# Reading a nanobody interface on an archaeal PUA domain protein

The target is a PUA domain-containing protein from an unclassified member of Candidatus Hadarchaeia, and the sequence used here may be one domain of it.

Target sequence: MKIINSSLAAYLTLSNHFYLMPIKRRYHVRKALLKQLTQKVVEKFGETTGELLEGAIEVMELGEGREIILVDGKVLLFRLSDEIFPTLKSLDRIPLKRVVVDMGAIPHVTNGADIMAPGVVSADEEITLGEGVVIVDERHNKPIAVGQALVPGAKMRGPKGKVIKNLHYVGDEIWQLQAKS

The binder is a nanobody of 124 residues.

Starting sequence: QVQLVESGGGLVQAGGSLTLSCVASGRTLFLNAMGWFRQAPGKEREFVAAIQLIAGSTNYADSVKGRFTISRDDAKNTVYLQMNSLKPEETAVYYCAATRRPLLLRKVSDVDYWGQGTQVTVSS

Predicted structure:
């Protein structure tokens, strides 16, 4: 179990390091809240995903309204503004439709930038507005971020415009929490 | 709009090994998973193995764990099933399967595209 207190949250470096977000609170989910959470997950990701919430369920509250959901101590999901998404490391259990970005977009995406239309090589046309998506690189098809579609998949390619909000990327705070768990 | 073509089936002695291949063509970029099912005479089609094409994770039916290995070659849009220590009861038509849906491929209802099938016969 990782325990981060307020003094560790002030630990910042000035070089090529990450900024740690403080963990506000970590608690076990009560039965009533577990049922509500399970229902949301099943509705969003399908009936079989309900069994992924069988175990000891914890919520880790981060700053800025972000929450991490853990099952038996392992990070599974994150939540932002009542929206639930799988983490990059849980895509093996909760798959998402893909969007492919060019190699030039990768440094920006892995630094937290939203995905712009010129950087999109291809996108699954069945992606709908607001849907969680996985961003992959064009060379190796490697997941680098989880985002939320701001336009339908059929409209993601073009000369300009933000098309995917970047929610979670390789090297970010959520990634670092999973790497230490 | 996706075609799956299996190869590598044939006759093999019990305890032997065989490698199946499945080549995907057409609109394959957005397939989420590929895998193998099998159907023995008089039986229902059943899950054997699958690989998630984005995450790379694999899953297997309990009856084949430790003996079968699924793998892929993304450059060739090809998925392989290495079958070791084959048993006579594994005689069946083996079907390649694929899905575009963001789900774990584990049952017949998960499948969007089927191959034509390749016969595997394990003699005692």
């Amino acid at each position: 179990m990782k325990i981060i207190n307020s003094s560790l949250a002030a630990y910042l470096t000035l070089s090529n390091h990450f900024y740690l977000m403080p963990i506000k609170r970590r608690y076990h989910v009560r039965k009533a809240l577990l049922k509500q959470l399970t229902q949301k997950v099943v509705e969003k990701f399908g009936e079989t995903t309900g069994e992924l919430l069988e175990g000891a369920i914890e919520v880790m509250e981060l700053g800025e309204g972000r929450e991490i959901i853990l099952v038996d101590g392992k990070v599974l999901l994150f939540r932002l503004s009542d929206e639930i998404f799988p983490t990059l490391k849980s895509l093996d259990r909760i798959p998402l439709k893909r969007v492919v970005v060019d190699m030039g977009a990768i440094p920006h995406v892995t630094n937290g930038a939203d995905i712009m239309a010129p950087g999109v090589v291809s996108a699954d046309e069945e992606i709908t507005l607001g849907e969680g998506v996985v961003i992959v690189d064009e060379r190796h098809n490697k997941p680098i971020a989880v985002g939320q579609a701001l336009v339908p998949g059929a409209k993601m390619r073009g000369p300009k415009g933000k098309v995917i909000k970047n929610l979670h990327y390789v090297g970010d705070e959520i990634w670092q929490l999973q790497a230490k768990s | 709009q996706v075609q799956l073509v299996e190869s590598g089936g044939g006759l093999v002695q019990a305890g032997g090994s065989l490698t199946l291949s499945c080549v995907a063509s057409g609109r394959t970029l957005f397939l989420n998973a590929m895998g193998w099912f099998r159907q023995a005479p008089g039986k229902e089609r059943e899950f054997v193995a699958a690989i998630q094409l984005i995450a790379g994770s694999t899953n297997y039916a309990d009856s084949v764990k430790g003996r079968f290995t699924i793998s892929r070659d993304d450059a060739k849009n090809t998925v392989y099933l290495q079958m070791n220590s084959l048993k006579p009861e594994e005689t069946a038509v083996y079907y390649c399967a694929a899905t575009r849906r963001p789900l774990l491929l584990r049952k017949v209802s998960d499948v969007d595209y089927w191959g034509q099938g390749t016969q595997v016969t394990v003699s005692s």

Both chains are numbered sequentially, without an antibody numbering scheme. The site on the target includes helical residues from Leu88 to Arg93, a loop from Pro95 to Lys97, strand residues such as Arg98, Ser122 and Val134, and the acidic pair Asp124 and Glu125.

All structures here are predictions, and every verdict on binding is computed from them, not measured. Each candidate is made from the best design so far, called the template, and compared with it.

## CDR1 and the neighboring loops

What happens when Ser57Thr in CDR2 is paired with Lys107Arg in CDR3? Predicted affinity falls sharply, and the starting design remains the template. The binder's Ser57 rests against the target's Asp92, while its Lys107 has no steady partner. The candidate cannot be placed reliably on the target, so even these conservative substitutions are costly together.

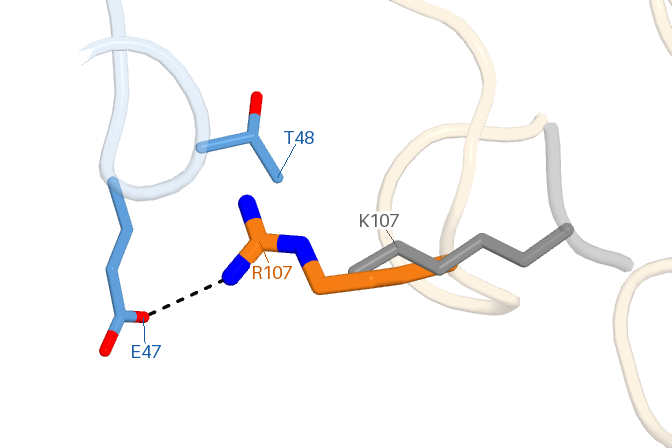
Lys107Arg near the target's Glu47 and Thr48, with the old side chain in gray, the new one in orange and target residues in blue. Only one of the repeated predictions is pictured each time, with dashes for its possible hydrogen bonds; the text follows the consensus of the predictions, so the two can differ.

How does Leu29Phe in CDR1 fare alone? It brings a large fall in predicted affinity. The leucine only grazes the target's Arg98 and Ser122, yet with phenylalanine no dependable pose emerges. Such light contact does not explain the loss, though a rigid ring might disturb the loop's shape.

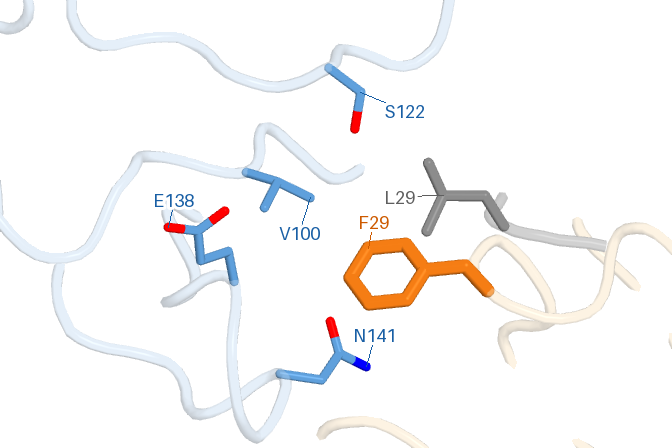
Leu29Phe beside the target's Val100, Ser122, Glu138 and Asn141.

What about Phe30Thr, one position along? Predicted affinity falls steeply. The binder's phenylalanine lies against the target's Arg98, Ser122, Ala123 and Asp124. Threonine is short and polar, probably unable to cover that surface, and the binding mode becomes uncertain.

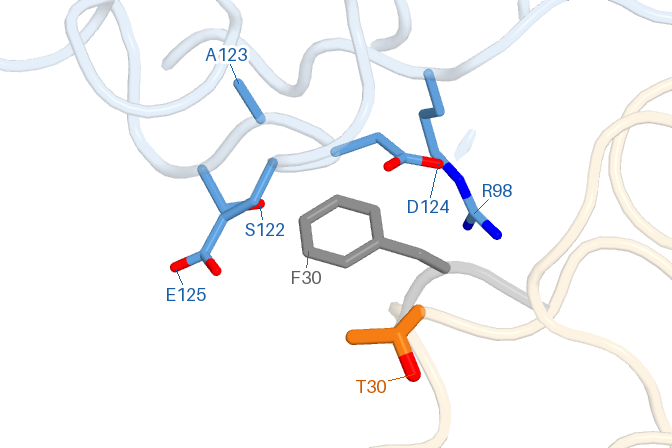
Phe30Thr with the target's Arg98 and Ser122 through Glu125.

What do Arg27Gln and Leu29Ile do together in CDR1? Predicted affinity ends up far below the template's. The binder's Arg27 forms a salt bridge with the target's Glu125, which neutral glutamine cannot reproduce, and isoleucine moves a branch closer to the backbone. Either could account for the lack of a clear pose.

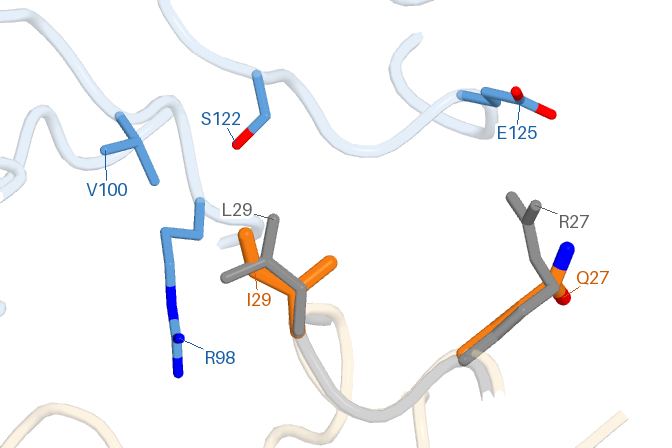
Arg27Gln and Leu29Ile near the target's Arg98, Val100, Ser122 and Glu125.

How does Phe30Trp combine with Arg100Lys in CDR3? The fall in predicted affinity is large, and no convincing complex forms. Tryptophan needs more room than phenylalanine along the target's Ser122 to Asp124. The binder's Arg100 makes salt bridges with the target's Asp124 and Glu126, and lysine keeps the charge but lacks arginine's broad hydrogen-bonding tip. The two effects cannot be separated.

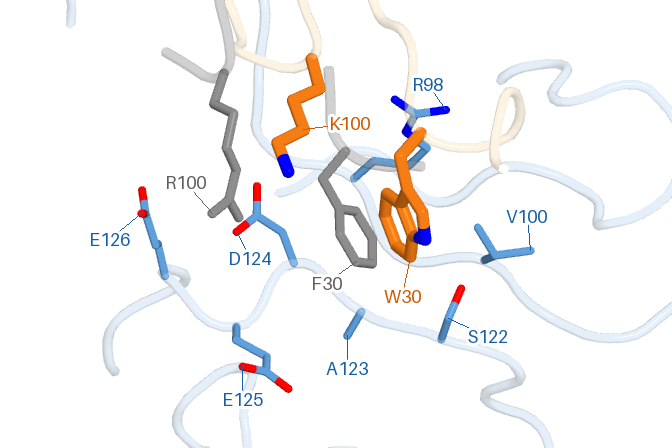
Phe30Trp and Arg100Lys with the target's Arg98, Val100 and Ser122 through Glu126.

What comes of Leu29Tyr with Ser57Thr? Predicted affinity falls a long way, and the template stands. A ring replaces the lightly engaged leucine, and an extra methyl group arrives beside the target's Asp92. The pose is unresolved, as it is with Leu29Phe, which makes the ring a plausible but unproven cause.

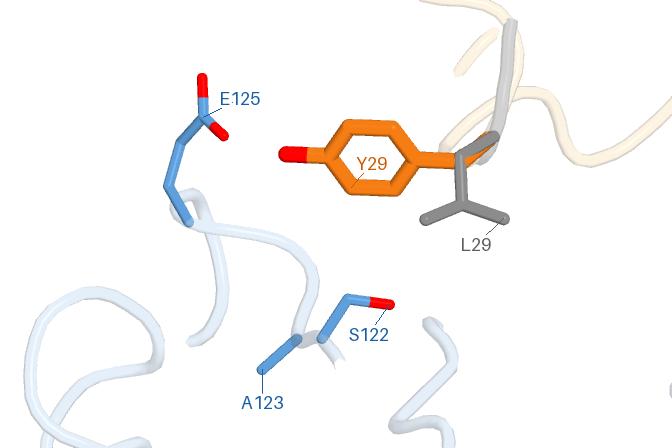
Leu29Tyr, laid onto the template's pose, near the target's Ser122, Ala123 and Glu125.

## CDR3, CDR1 and the stretch from Asp92 to Arg98

What does Pro102Ala do in CDR3? Predicted affinity rises, and this candidate becomes the template. Proline sits against the target's Pro95, Leu96 and Lys97, and alanine keeps Pro95 and Leu96 while letting go of Lys97. Elsewhere, the binder's Arg106 gains a salt bridge with the target's Glu51. Removing proline's backbone constraint may let CDR3 settle more comfortably, outweighing the lost contact.

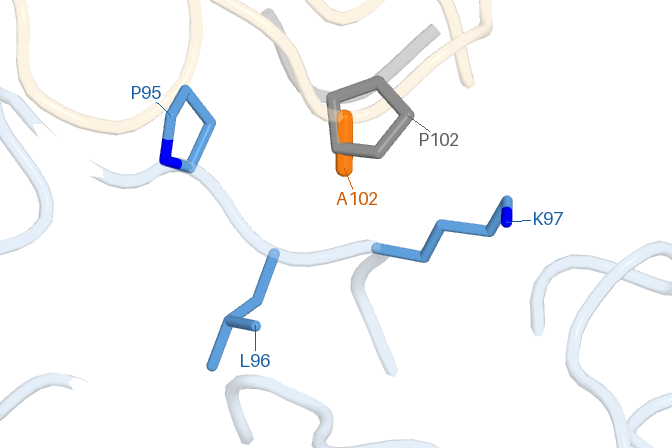
Pro102Ala against the target's Pro95, Leu96 and Lys97.

With Ala102 in place, how do Leu29Ile and Ser57Arg perform? Predicted affinity falls heavily. In this template the binder's Ser57 touches the target's Asp92 and hydrogen bonds to its backbone. Arginine might seem a natural partner for aspartate, but it is much longer than serine and the target's Arg93 is next door. No trustworthy pose remains, and Leu29Ile may share the responsibility.

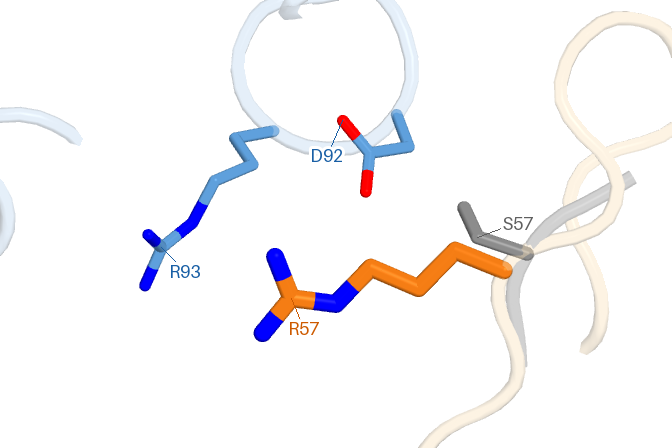
Ser57Arg near the target's Asp92 and Arg93.

What follows from Leu29Phe together with Leu103Tyr in CDR3? The result is a steep fall in predicted affinity, with no settled placement. The binder's Leu103 just brushes the target's Pro95, and its Leu29 is similarly peripheral. Since Leu29Phe is already damaging alone, this says little about tyrosine at 103.

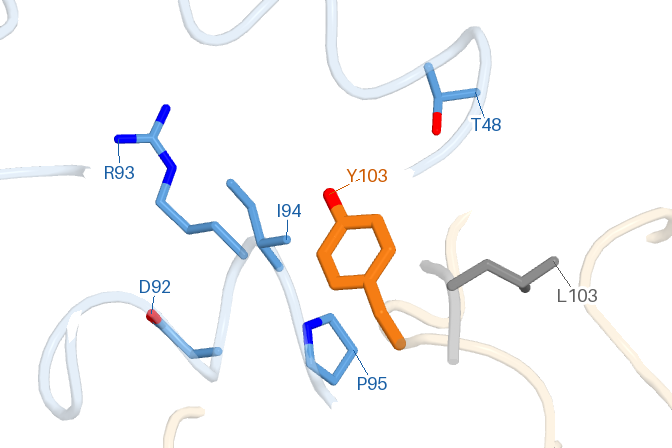
Leu103Tyr near the target's Thr48 and Asp92 through Pro95.

What difference does the added hydroxyl of Phe30Tyr make? Predicted affinity falls sharply. Where phenylalanine spans the target's Arg98 and Ser122 to Asp124, tyrosine keeps only a glancing contact with Ala123. Taken with Phe30Thr, this suggests that the position needs both the size and the nonpolar character of phenylalanine.

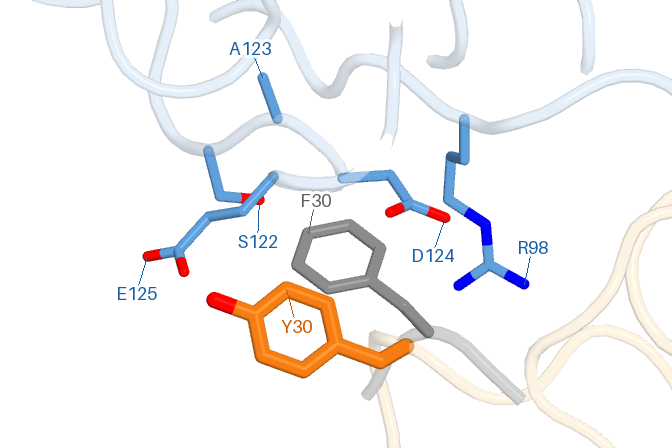
Phe30Tyr with the target's Arg98 and Ser122 through Glu125.

How do Asn32Trp in CDR1 and Ala102Ile in CDR3 work out? Predicted affinity falls far below the template's. The binder's Asn32 skims the target's Leu96 and Lys97, and its Ala102 meets Pro95 and Leu96. Both substitutions add bulk beside the same target loop, so crowding may be why the complex loses definition.

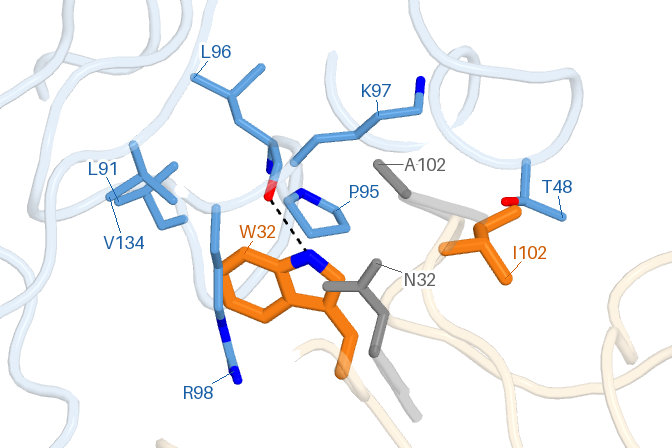
Asn32Trp and Ala102Ile around the target's Leu91, Pro95 through Arg98 and Val134.

## CDR2, CDR3 and the helical side of the site

What is the effect of Ile54Leu in CDR2 with Leu104Phe in CDR3? A large fall in predicted affinity follows. The binder's Ile54 fits against the target's Arg98 and Val134, and its Leu104 against Arg93 and Pro95. Both replacements are hydrophobic, yet the pose becomes unreliable, hinting that shape matters at one or both positions.

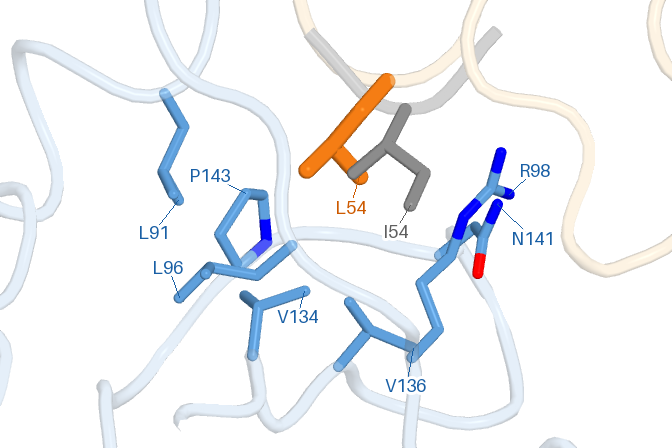
Ile54Leu among the target's Leu91, Arg98, Val134, Val136 and Pro143.

What about Leu104Thr and Lys107Arg, both in CDR3? Predicted affinity falls steeply, and the nanobody finds no clear position. Threonine offers less nonpolar surface than leucine to the target's Arg93 and Pro95. That is a reasonable explanation, although Lys107Arg, at a position without a lasting target contact, has not been tested alone.

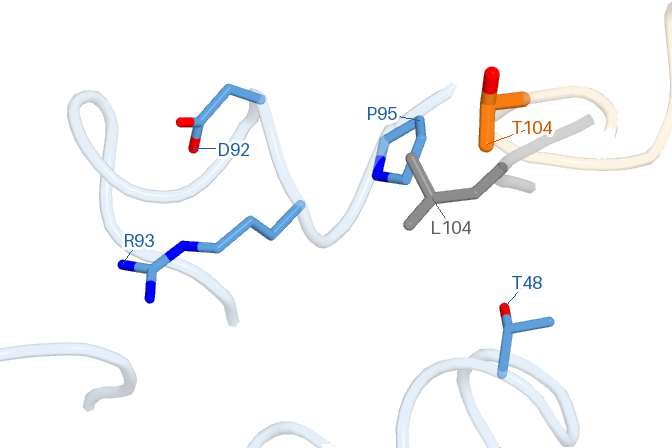
Leu104Thr, laid onto the template's pose, near the target's Thr48, Asp92, Arg93 and Pro95.

Where do Ser57Tyr and Ala102Tyr lead? They produce a deep fall in predicted affinity. Large rings replace small side chains that sit close to the target, serine at Asp92 and alanine at Pro95 and Leu96. There may be too little room at one or both, but without a credible pose the cause stays open.

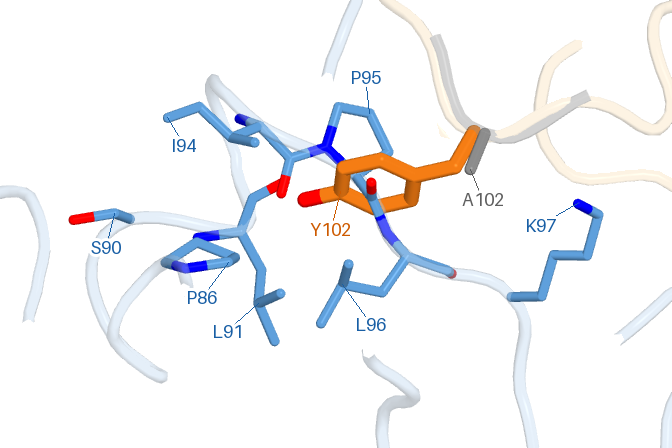
Ala102Tyr, laid onto the template's pose, near the target's Leu91 and Ile94 through Lys97.

How does Ala55Trp in CDR2 fare with Leu103Val in CDR3? Predicted affinity rises, and both substitutions pass into the template. Alanine touches the target's Leu91 and Asp92. Tryptophan reaches across its Leu88, Asp92, Pro143 and Trp175, hydrogen bonds to the backbone of Leu88, and uses its own backbone to bond with Asp92. Valine, like the leucine before it, only grazes the target's Pro95.

The rest of the interface adjusts. The binder's Leu29 now meets the target's Val100, its Asn32 hydrogen bonds to Arg98, and its Gln52 rests on Asp92. Lost are the binder's Arg27 salt bridge to Glu125, its Phe30 contact with Arg98 and its Ser57 bond to the Asp92 backbone. Tryptophan covering a largely hydrophobic patch is the likeliest source of the gain, though neither substitution is tested alone.

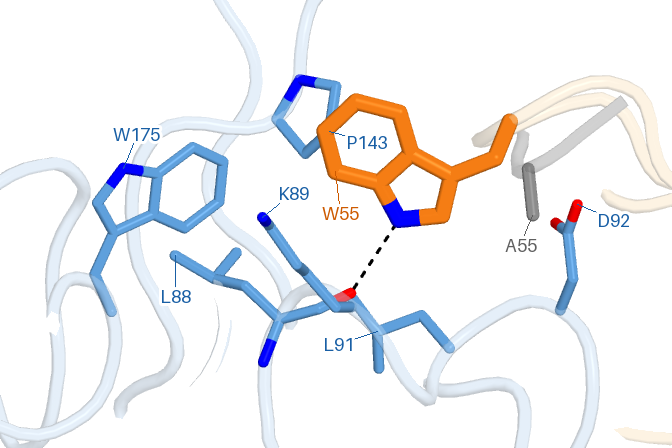
Ala55Trp with the target's Leu88, Lys89, Leu91, Asp92, Pro143 and Trp175.

What happens with Ile54Val and Gly56Asn, on either side of the binder's Trp55? Predicted affinity falls sharply. Isoleucine now contacts the target's Leu91, Arg98, Val134 and Pro143, whereas the shorter valine keeps only Arg98 and Pro143. The backbone of the binder's Gly56 hydrogen bonds to the target's Asp92, but asparagine holds no steady contact. The recent gains at binder positions 29, 32 and 52 also vanish, and new contacts with the target's Arg98 and Leu91 apparently do not compensate.

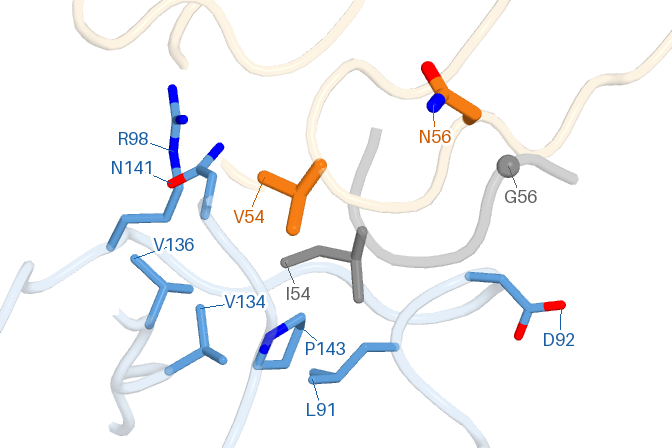
Ile54Val and Gly56Asn near the target's Leu91, Asp92, Arg98, Val134 and Pro143.

How does Ala102Pro, a return to the original residue, pair with Leu104Tyr? Predicted affinity falls, so the template is kept. Proline regains the target's Lys97, but tyrosine holds only Arg93 and gives up Pro95. The binder's Ile54 also loses the target's Val134, while its Leu29, Phe30 and Gln52 pick up contacts. The result fits the earlier preference for alanine over proline, although tyrosine may contribute.

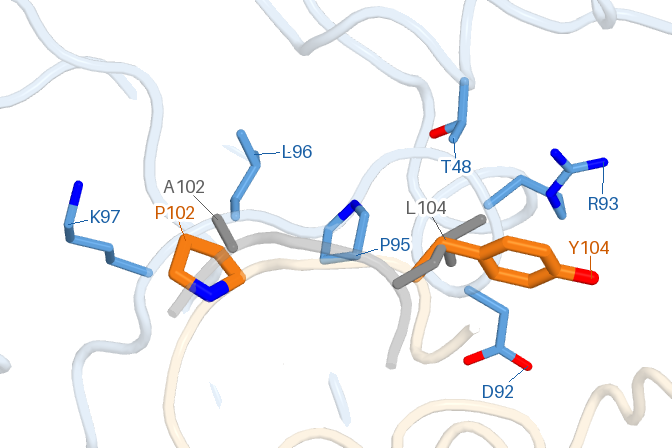
Ala102Pro and Leu104Tyr along the target's Asp92, Arg93 and Pro95 through Lys97.

What do Asn32Arg and Ser57Tyr do together? Predicted affinity falls, and the pose shifts. Asparagine hydrogen bonds to the target's Arg98, while arginine bonds to the Leu96 backbone and brings its positive charge close to Arg98, probably an unfavorable pairing. Tyrosine keeps serine's backbone bond to the target's Asp92 and adds contact with Arg93, but loses the side-chain hydrogen bond. The binder's Leu29 leaves the target's Val100, and its Phe30 trades Ser122 and Ala123 for Asn141.

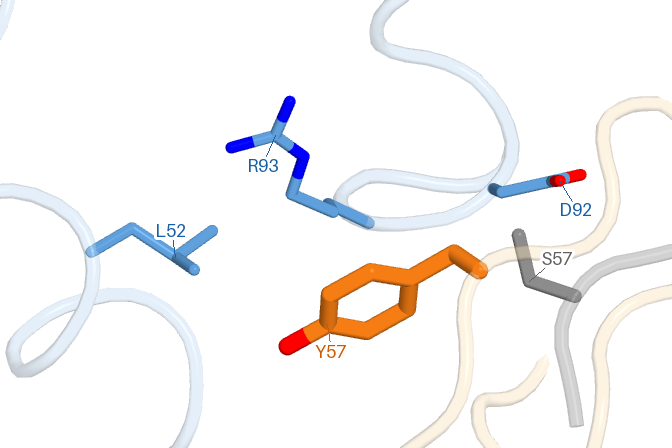
Ser57Tyr near the target's Leu52, Asp92 and Arg93.

## The interface as a whole

The best design carries Ala55Trp, Pro102Ala and Leu103Val. Its predicted affinity is far above that of the starting design, and its modelled interface is moderately confident.

Final sequence: QVQLVESGGGLVQAGGSLTLSCVASGRTLFLNAMGWFRQAPGKEREFVAAIQLIWGSTNYADSVKGRFTISRDDAKNTVYLQMNSLKPEETAVYYCAATRRAVLLRKVSDVDYWGQGTQVTVSS

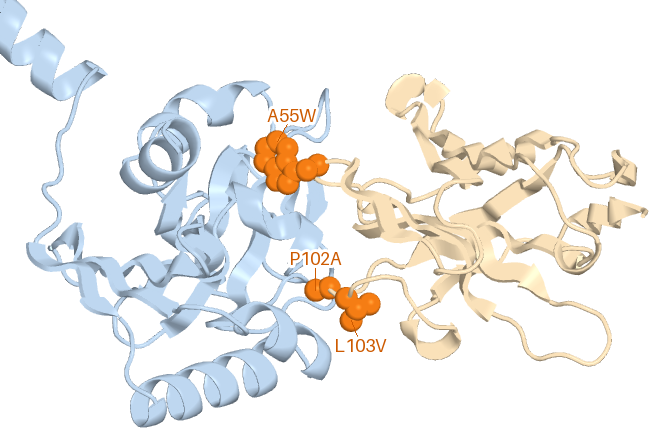
The final complex, with the target in pale blue, the binder in pale orange and side chains that differ from the start as orange spheres.

In CDR2, the predictions favor a large aromatic at 55 reaching the target's Leu88, Pro143 and Trp175, beside an isoleucine at 54 that spans Leu91 and Val134. Glycine at 56 and serine at 57 supply compact hydrogen-bonding partners for the target's Asp92.

In CDR1, they favor leucine at 29 against the target's Val100 and phenylalanine at 30 across Ser122 to Asp124. The target's Arg98 is met by the backbone of the binder's Leu31 and a neutral, polar asparagine at 32. In CDR3, they favor arginine at 100 for the target's Asp124, a small alanine at 102 against Pro95 and Leu96, and leucine at 104 against Arg93 and Pro95.

The clearest things to avoid are phenylalanine at binder position 29, threonine or tyrosine at 30, and proline at 102. On the weaker evidence of paired substitutions, the predictions also discourage bulk at 57 and 102, reshaping 54 or 104, and placing positive charge beside the target's Arg98.